# Reading a minibinder's interface with a SecDF head subdomain protein

The starting design is a 63-residue minibinder that lays one strand alongside a strand of its target, a SecDF P1 head subdomain domain-containing protein, and rests neighboring side chains on the target's sheet. All structures here are modeled, so every effect on binding is a prediction, not a measurement.

Target: MLMMASPAIAQSNAETVVRFTGFLGDLRFSAEQLRAELDNATDDTAQVAIALDEDASAAFALFTRTHLNQPVTMFVCGETAAAPTITAEITSGFAITDPIERDRAAEIVDALNGLQPCPE

Starting binder: RLERYPIRLAGVSRIAGRTVYRYEADAETYERLLADGFVFNGAYLEPDGTVVLFRDPNVPLPQ

Predicted complex (target, then binder):
């Protein structure tokens, strides 16, 4: 019995840099589908702002419409980054993390922009 | 006009050629905005009870 087909090496999921999960499904984006930058930065923390491309924005709008009045969890580079409850469909193609330690947020931005692998 | 309401401009993100305005309001204010006919490009509730609202001038508002 060789169960090689399922390892977390879903691997090229390393190409998944942003993921949203909710009760009714999940949604994954790779670096090619978005741009990221630091926002609201202080000496100690920053948020990661994310703008989705057109196709990703449409998928996100549908996901948020499906999850109206439901909690969803946002992951960036595999770590929990926000857990909002959707109260209106998001058509802006925009998402933002909770505050993250400044240096780590900067590493995440580079990873989301495809400049390096997601940090540990 | 949004200035009549107790909302706060929490930030303006300029990314990938877009400008997204983010506002914060409590749930009561958000319900008033909806009742008064305001529409946004998205909204969500944070665990602390804050409603975050988005406006992107380059994206049509939902009907």
């Amino acid at each position: 019995m060789l169960m090689m087909a399922s390892p977390a090496i879903a691997q090229s999921n390393a190409e998944t840099v942003v993921r949203f999960t909710g009760f009714l499904g999940d949604l994954r984006f790779s670096a090619e589908q978005l741009r990221a930058e630091l926002d609201n930065a202080t000496d100690d923390t920053a948020q990661v702002a994310i703008a989705l491309d057109e196709d990703a924005s449409a998928a996100f709008a549908l996901f948020t419409r499906t999850h109206l009045n439901q909690p969803v969890t946002m992951f960036v580079c595999g770590e929990t980054a926000a857990a909002p409850t959707i109260t209106a469909e998001i058509t802006s193609g925009f998402a933002i993390t909770d505050p993250i330690e400044r240096d780590r947020a900067a590493e995440i931005v580079d990873a989301l922009n495809g400049l390096q692998p997601c940090p540990e | 006009r949004l200035e009549r309401y107790p909302i706060r401009l929490a930030g303006v993100s300029r990314i990938a050629g877009r400008t997204v305005y983010r506002y914060e309001a409590d749930a009561e204010t958000y319900e008033r905005l909806l009742a008064d006919g305001f529409v946004f490009n998205g909204a969500y509730l944070e665990p602390d009870g804050t409603v975050v609202l988005f406006r992107d001038p380059n994206v049509p508002l939902p009907q």

In the binder's third strand, N41, A43 and L45 form backbone hydrogen bonds along the target between T85 and S92. Binder S13, V20, R22 and F54 gather around target F94, while binder I15 lies across the target strands carrying E37 and A51. Each round mutates the template, meaning the best design so far.

## The paired strand

Round 1 makes the mutation A43→Q. The alanine pairs its backbone with target T87 and A88 and sits snugly against both. Computed binding goes down sharply. The variant has no reliable placement on the target, which suggests that glutamine is too long to fit where the backbones meet.

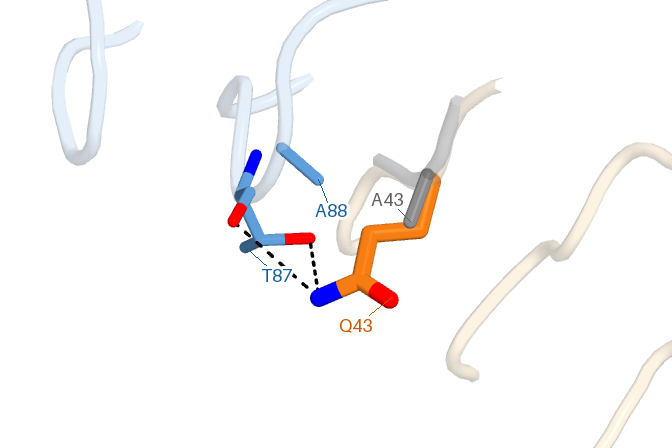
A43→Q beside target T87 and A88, with the old side chain in gray, the new one in orange and target residues in blue. In every panel, a dashed line is a polar contact in that particular model; the discussion ignores those that don't recur across predictions.

Round 2 tries N41→H. This asparagine pairs with the backbone of target T91 and S92, and its side chain also hydrogen-bonds to T91. The variant is expected to be a much weaker binder. No convincing complex emerges, perhaps because a bulkier ring cannot reproduce the amide's bonding geometry.

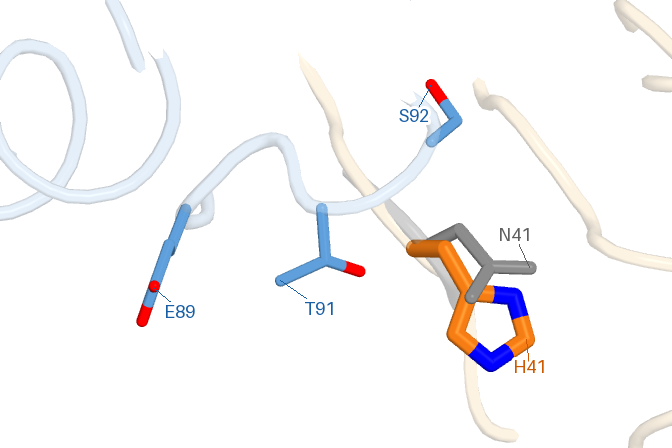
N41→H near target E89, T91 and S92.

## The sheet face and its surroundings

In round 3, I7→V shortens a binder loop residue that has no lasting contact with the target. The result is superior by the score and becomes the template. Valine makes no steady contact either, so the interface does not explain the gain.

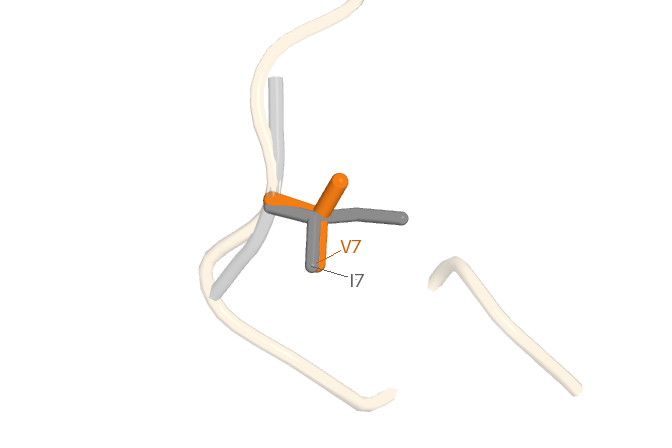
I7→V, with no target residue near enough to draw.

Round 4 introduces I15→H in the first strand, where isoleucine lies against target R35, A36, E37, I50 and A51. Computed binding falls steeply. The model cannot place this variant with confidence. Despite its charged residues, the patch offers plenty of nonpolar surface, which probably suits a hydrocarbon better than a polar ring.

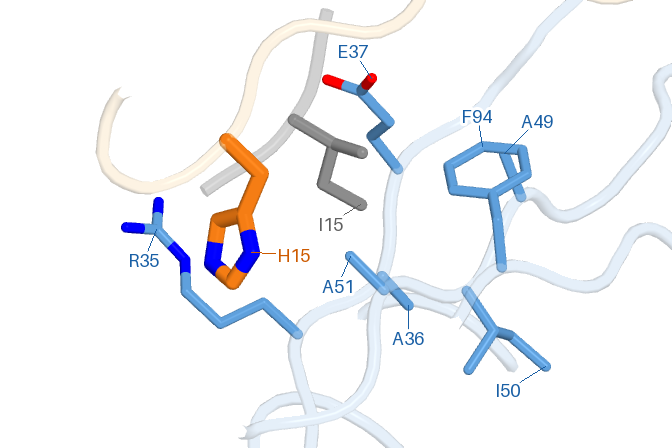
I15→H among target R35 to E37, A49 to A51 and F94.

Round 5 makes V20→I in the second strand, where valine touches target F94. This design is expected to be a stronger binder, and the mutation joins V7 in the template. Isoleucine keeps the F94 contact, and binder F54 now meets target I90. The extra carbon plausibly fills spare room beside the aromatic ring.

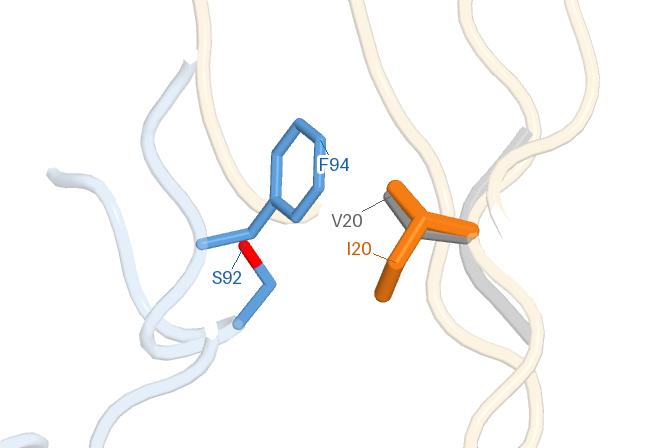
V20→I beside target S92 and F94.

Round 6 combines I15→R and R22→I. In the current template, I15 touches target A36, E37, A49 to A51 and F94, while R22 forms a salt bridge with target D39 and leans on F94. The pair is far inferior by the score, and no dependable binding arrangement is found. Charge on a nonpolar patch, loss of the salt bridge, or both could be responsible.

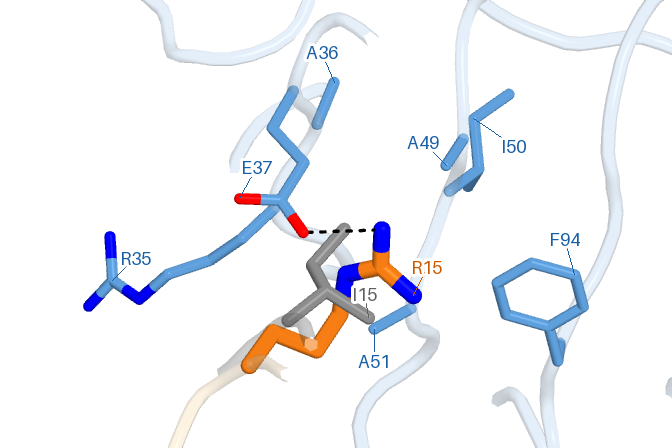
I15→R among target R35 to E37, A49 to A51 and F94.

## The paired strand's end and the binder's periphery

Round 7 tests L45→E at a position that holds target T85 through its backbone alone. Computed binding stays about the same, and the template keeps leucine. Glutamate preserves the backbone pairing, which likely explains why so different a side chain is tolerated.

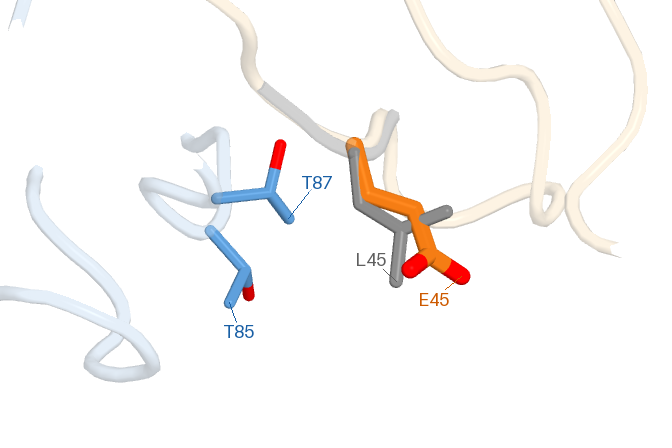
L45→E near target T85 and T87.

Round 8 brings E3→D to a binder loop position with no persistent target contact. The two designs are about level by the score, so E3 stays. Aspartate also finds no regular partner, as one might expect from a shorter side chain of the same charge.

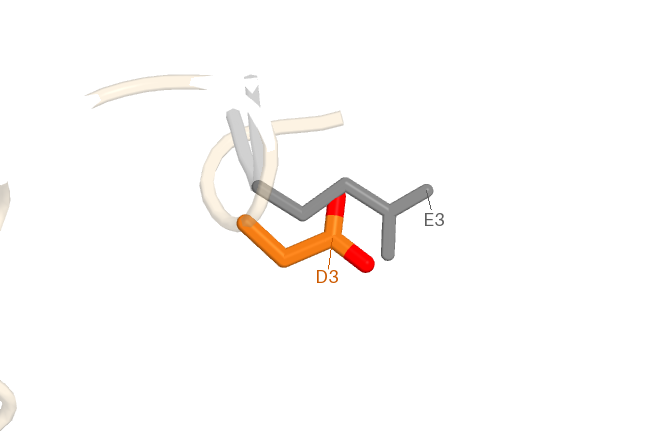
E3→D, with no target residue within drawing range.

## Across the sheet face and the paired strand

Round 9 pairs I15→V with Y44→P. I15 covers the patch around target A51, while Y44 rests on target P84 and hydrogen-bonds through its backbone to T87. Computed binding drops a long way.

Valine touches target R35, E37, A51 and F94 but misses A36, A49 and I50. Proline only grazes P84 and T85. Binder Y30 also loses its hold on target T87, and binder N41 loses a backbone bond to T91. Proline, rigid and lacking an amide hydrogen, may distort the paired strand, though its effect cannot be separated from valine's.

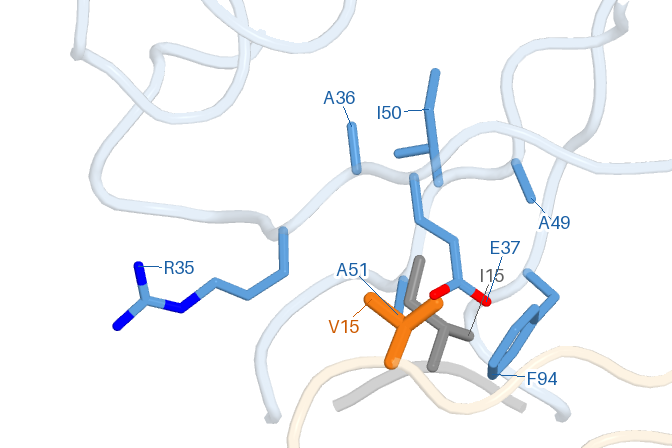
I15→V among target R35 to E37, A49 to A51 and F94.

Round 10 makes R22→Y and Y30→K. R22 engages target D39 and F94, and Y30, on the binder's helix, lies against target T87 and bonds to its backbone. This variant is expected to be a far weaker binder. Its position on the target is uncertain, and losing either the salt bridge or the tyrosine's support could contribute.

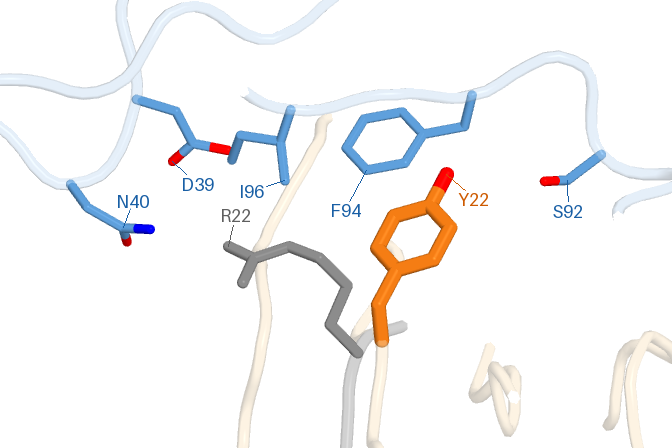
R22→Y, laid onto the template's pose, near target D39, N40, F94 and I96.

Round 11 couples R22→Y with N41→A, changing the arginine that pairs with target D39 and the asparagine that bonds to target T91. By the score, the result is greatly inferior.

Tyrosine hydrogen-bonds to target D39 and N40 and contacts F94 and I96. Alanine maintains backbone pairing but lacks the side-chain bond to T91. Elsewhere, binder A10 gains a bond to target N40, while contacts with target R35 and A36 disappear, as does binder Y30's bond to T87. The new interactions apparently fail to repay the losses, though neither mutation is tested alone.

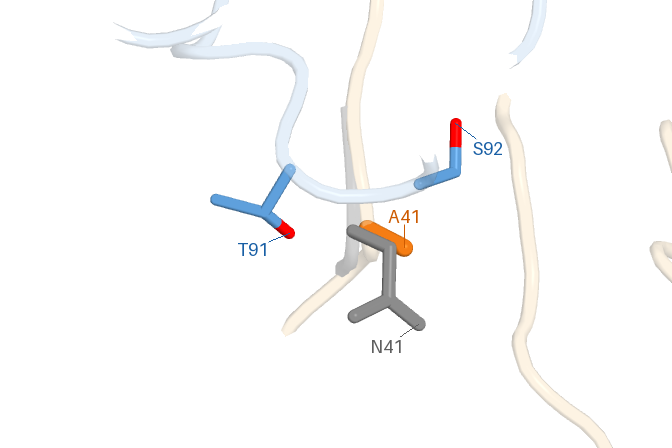
N41→A beside target T91 and S92.

## The target's S92 loop and the adjoining sheet

Round 12 tries D56→N in a binder loop, where aspartate just brushes target S92. Computed binding goes down. Asparagine sits more closely against S92, as does binder N41, and binder R22 reaches target I96. However, binder R18 loses its hydrogen bond to the S92 backbone. One possibility is that the aspartate's negative charge helps position that arginine.

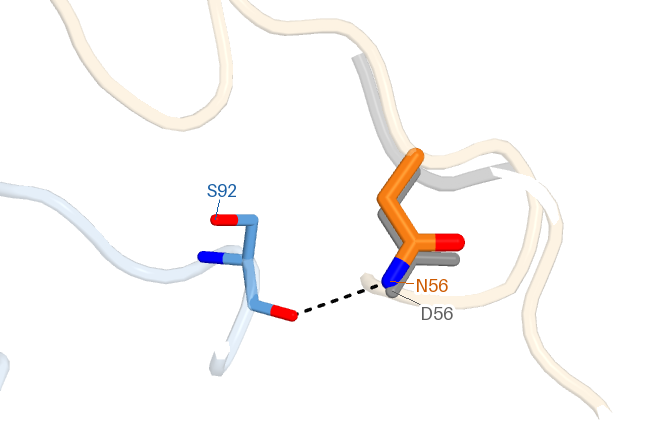
D56→N next to target S92.

Round 13 makes I15→K, replacing the isoleucine that spans target A36, E37, A49 to A51 and F94. A much weaker binder is expected, and the model settles on no trustworthy complex. Even with acidic E37 nearby, burying a charged amine on this patch is probably too costly.

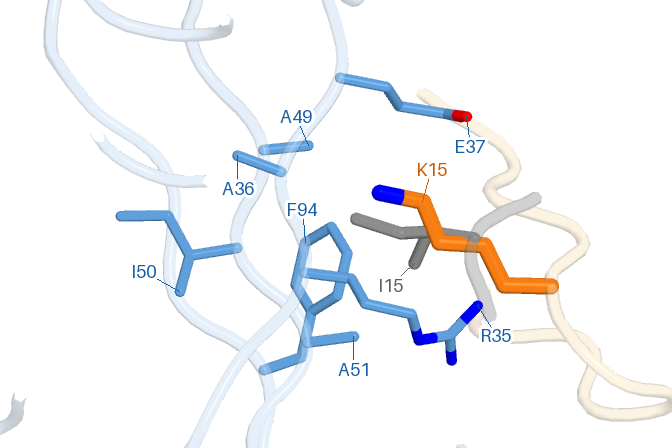
I15→K among target R35 to E37, A49 to A51 and F94.

Round 14 introduces G42→Y in the paired strand, where glycine lightly touches target A88, E89 and I90. The variant is far inferior by the score, with no reliable bound arrangement. Glycine's sparse contacts need not mean free space: having no side chain may be what lets the chains approach.

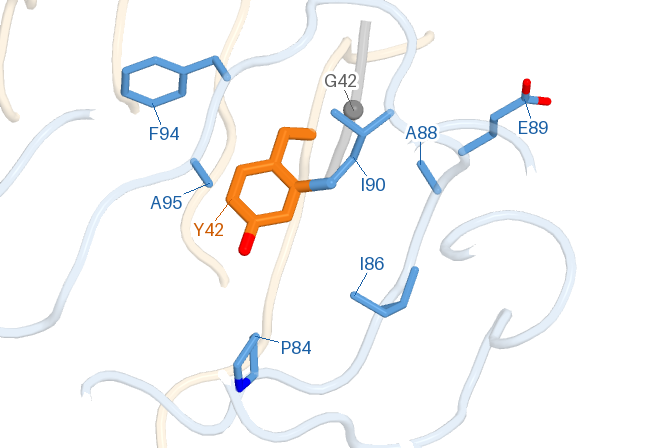
G42→Y near target I86, A88, E89, I90 and F94.

Round 15 combines I15→L, on the patch around target A51, with L45→R, at the backbone pairing with target T85. Computed binding declines. Leucine covers much of the same patch but trades target F94 for R35, and binder F54 loses target I90. Arginine keeps the backbone bond and adds contact with T85. Isoleucine's branching may fit better than leucine's, but the arginine could also be responsible.

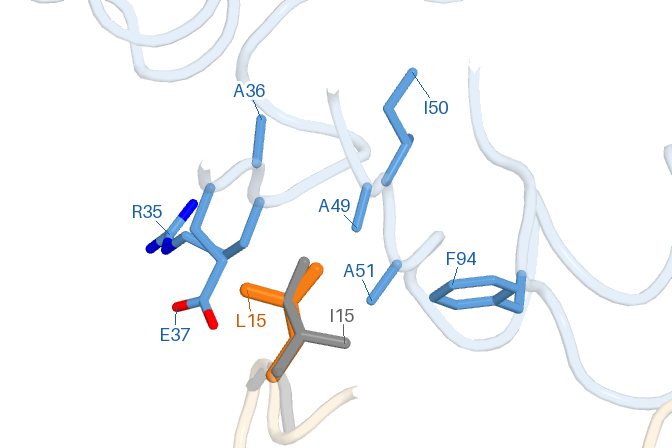
I15→L among target R35 to E37, A49 to A51 and F94.

Round 16 makes P47→Q and F54→L. The loop proline skims target A83, while F54, in the fourth strand, rests against target I90 and S92. Computed binding goes up, and both mutations enter the template. Glutamine still hardly reaches A83, whereas leucine settles against target F94 and binder R22 gains contact with I96. A better fit around F94 is a reasonable explanation, although the loop change may contribute too.

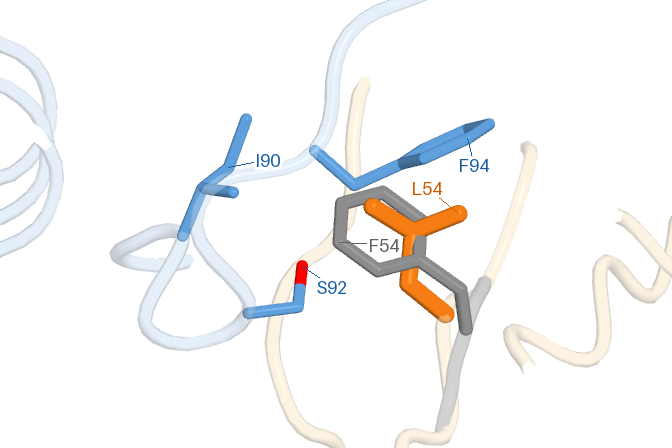
F54→L near target I90, S92 and F94.

## The whole interface

The best design carries I7→V, V20→I, P47→Q and F54→L. Its interface is predicted with confidence, and it is expected to be a much stronger binder than the starting design.

Final binder: RLERYPVRLAGVSRIAGRTIYRYEADAETYERLLADGFVFNGAYLEQDGTVVLLRDPNVPLPQ

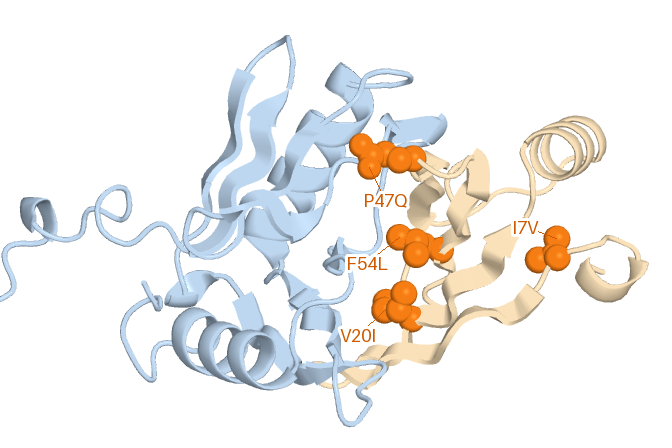
The final complex, with the target in pale blue, the binder in pale orange and side chains that differ from the start as orange spheres.

The predictions favor a binder strand that pairs closely with the target from T85 to S92, with asparagine at binder position 41, glycine at 42 and a small side chain at 43. Position 45 works through its backbone and tolerates glutamate. On the sheet face, they favor branched nonpolar side chains: isoleucine at binder positions 15 and 20, and possibly leucine at 54, all meeting target F94.

They also favor keeping D56 and R18's bonds to the target backbone. The R22 salt bridge to target D39 and the tyrosines at 30 and 44 look worth preserving, though that evidence comes only from paired mutations. The changes to avoid are polar or positively charged residues at 15, added bulk at 41 to 43 and, more tentatively, proline within the paired strand.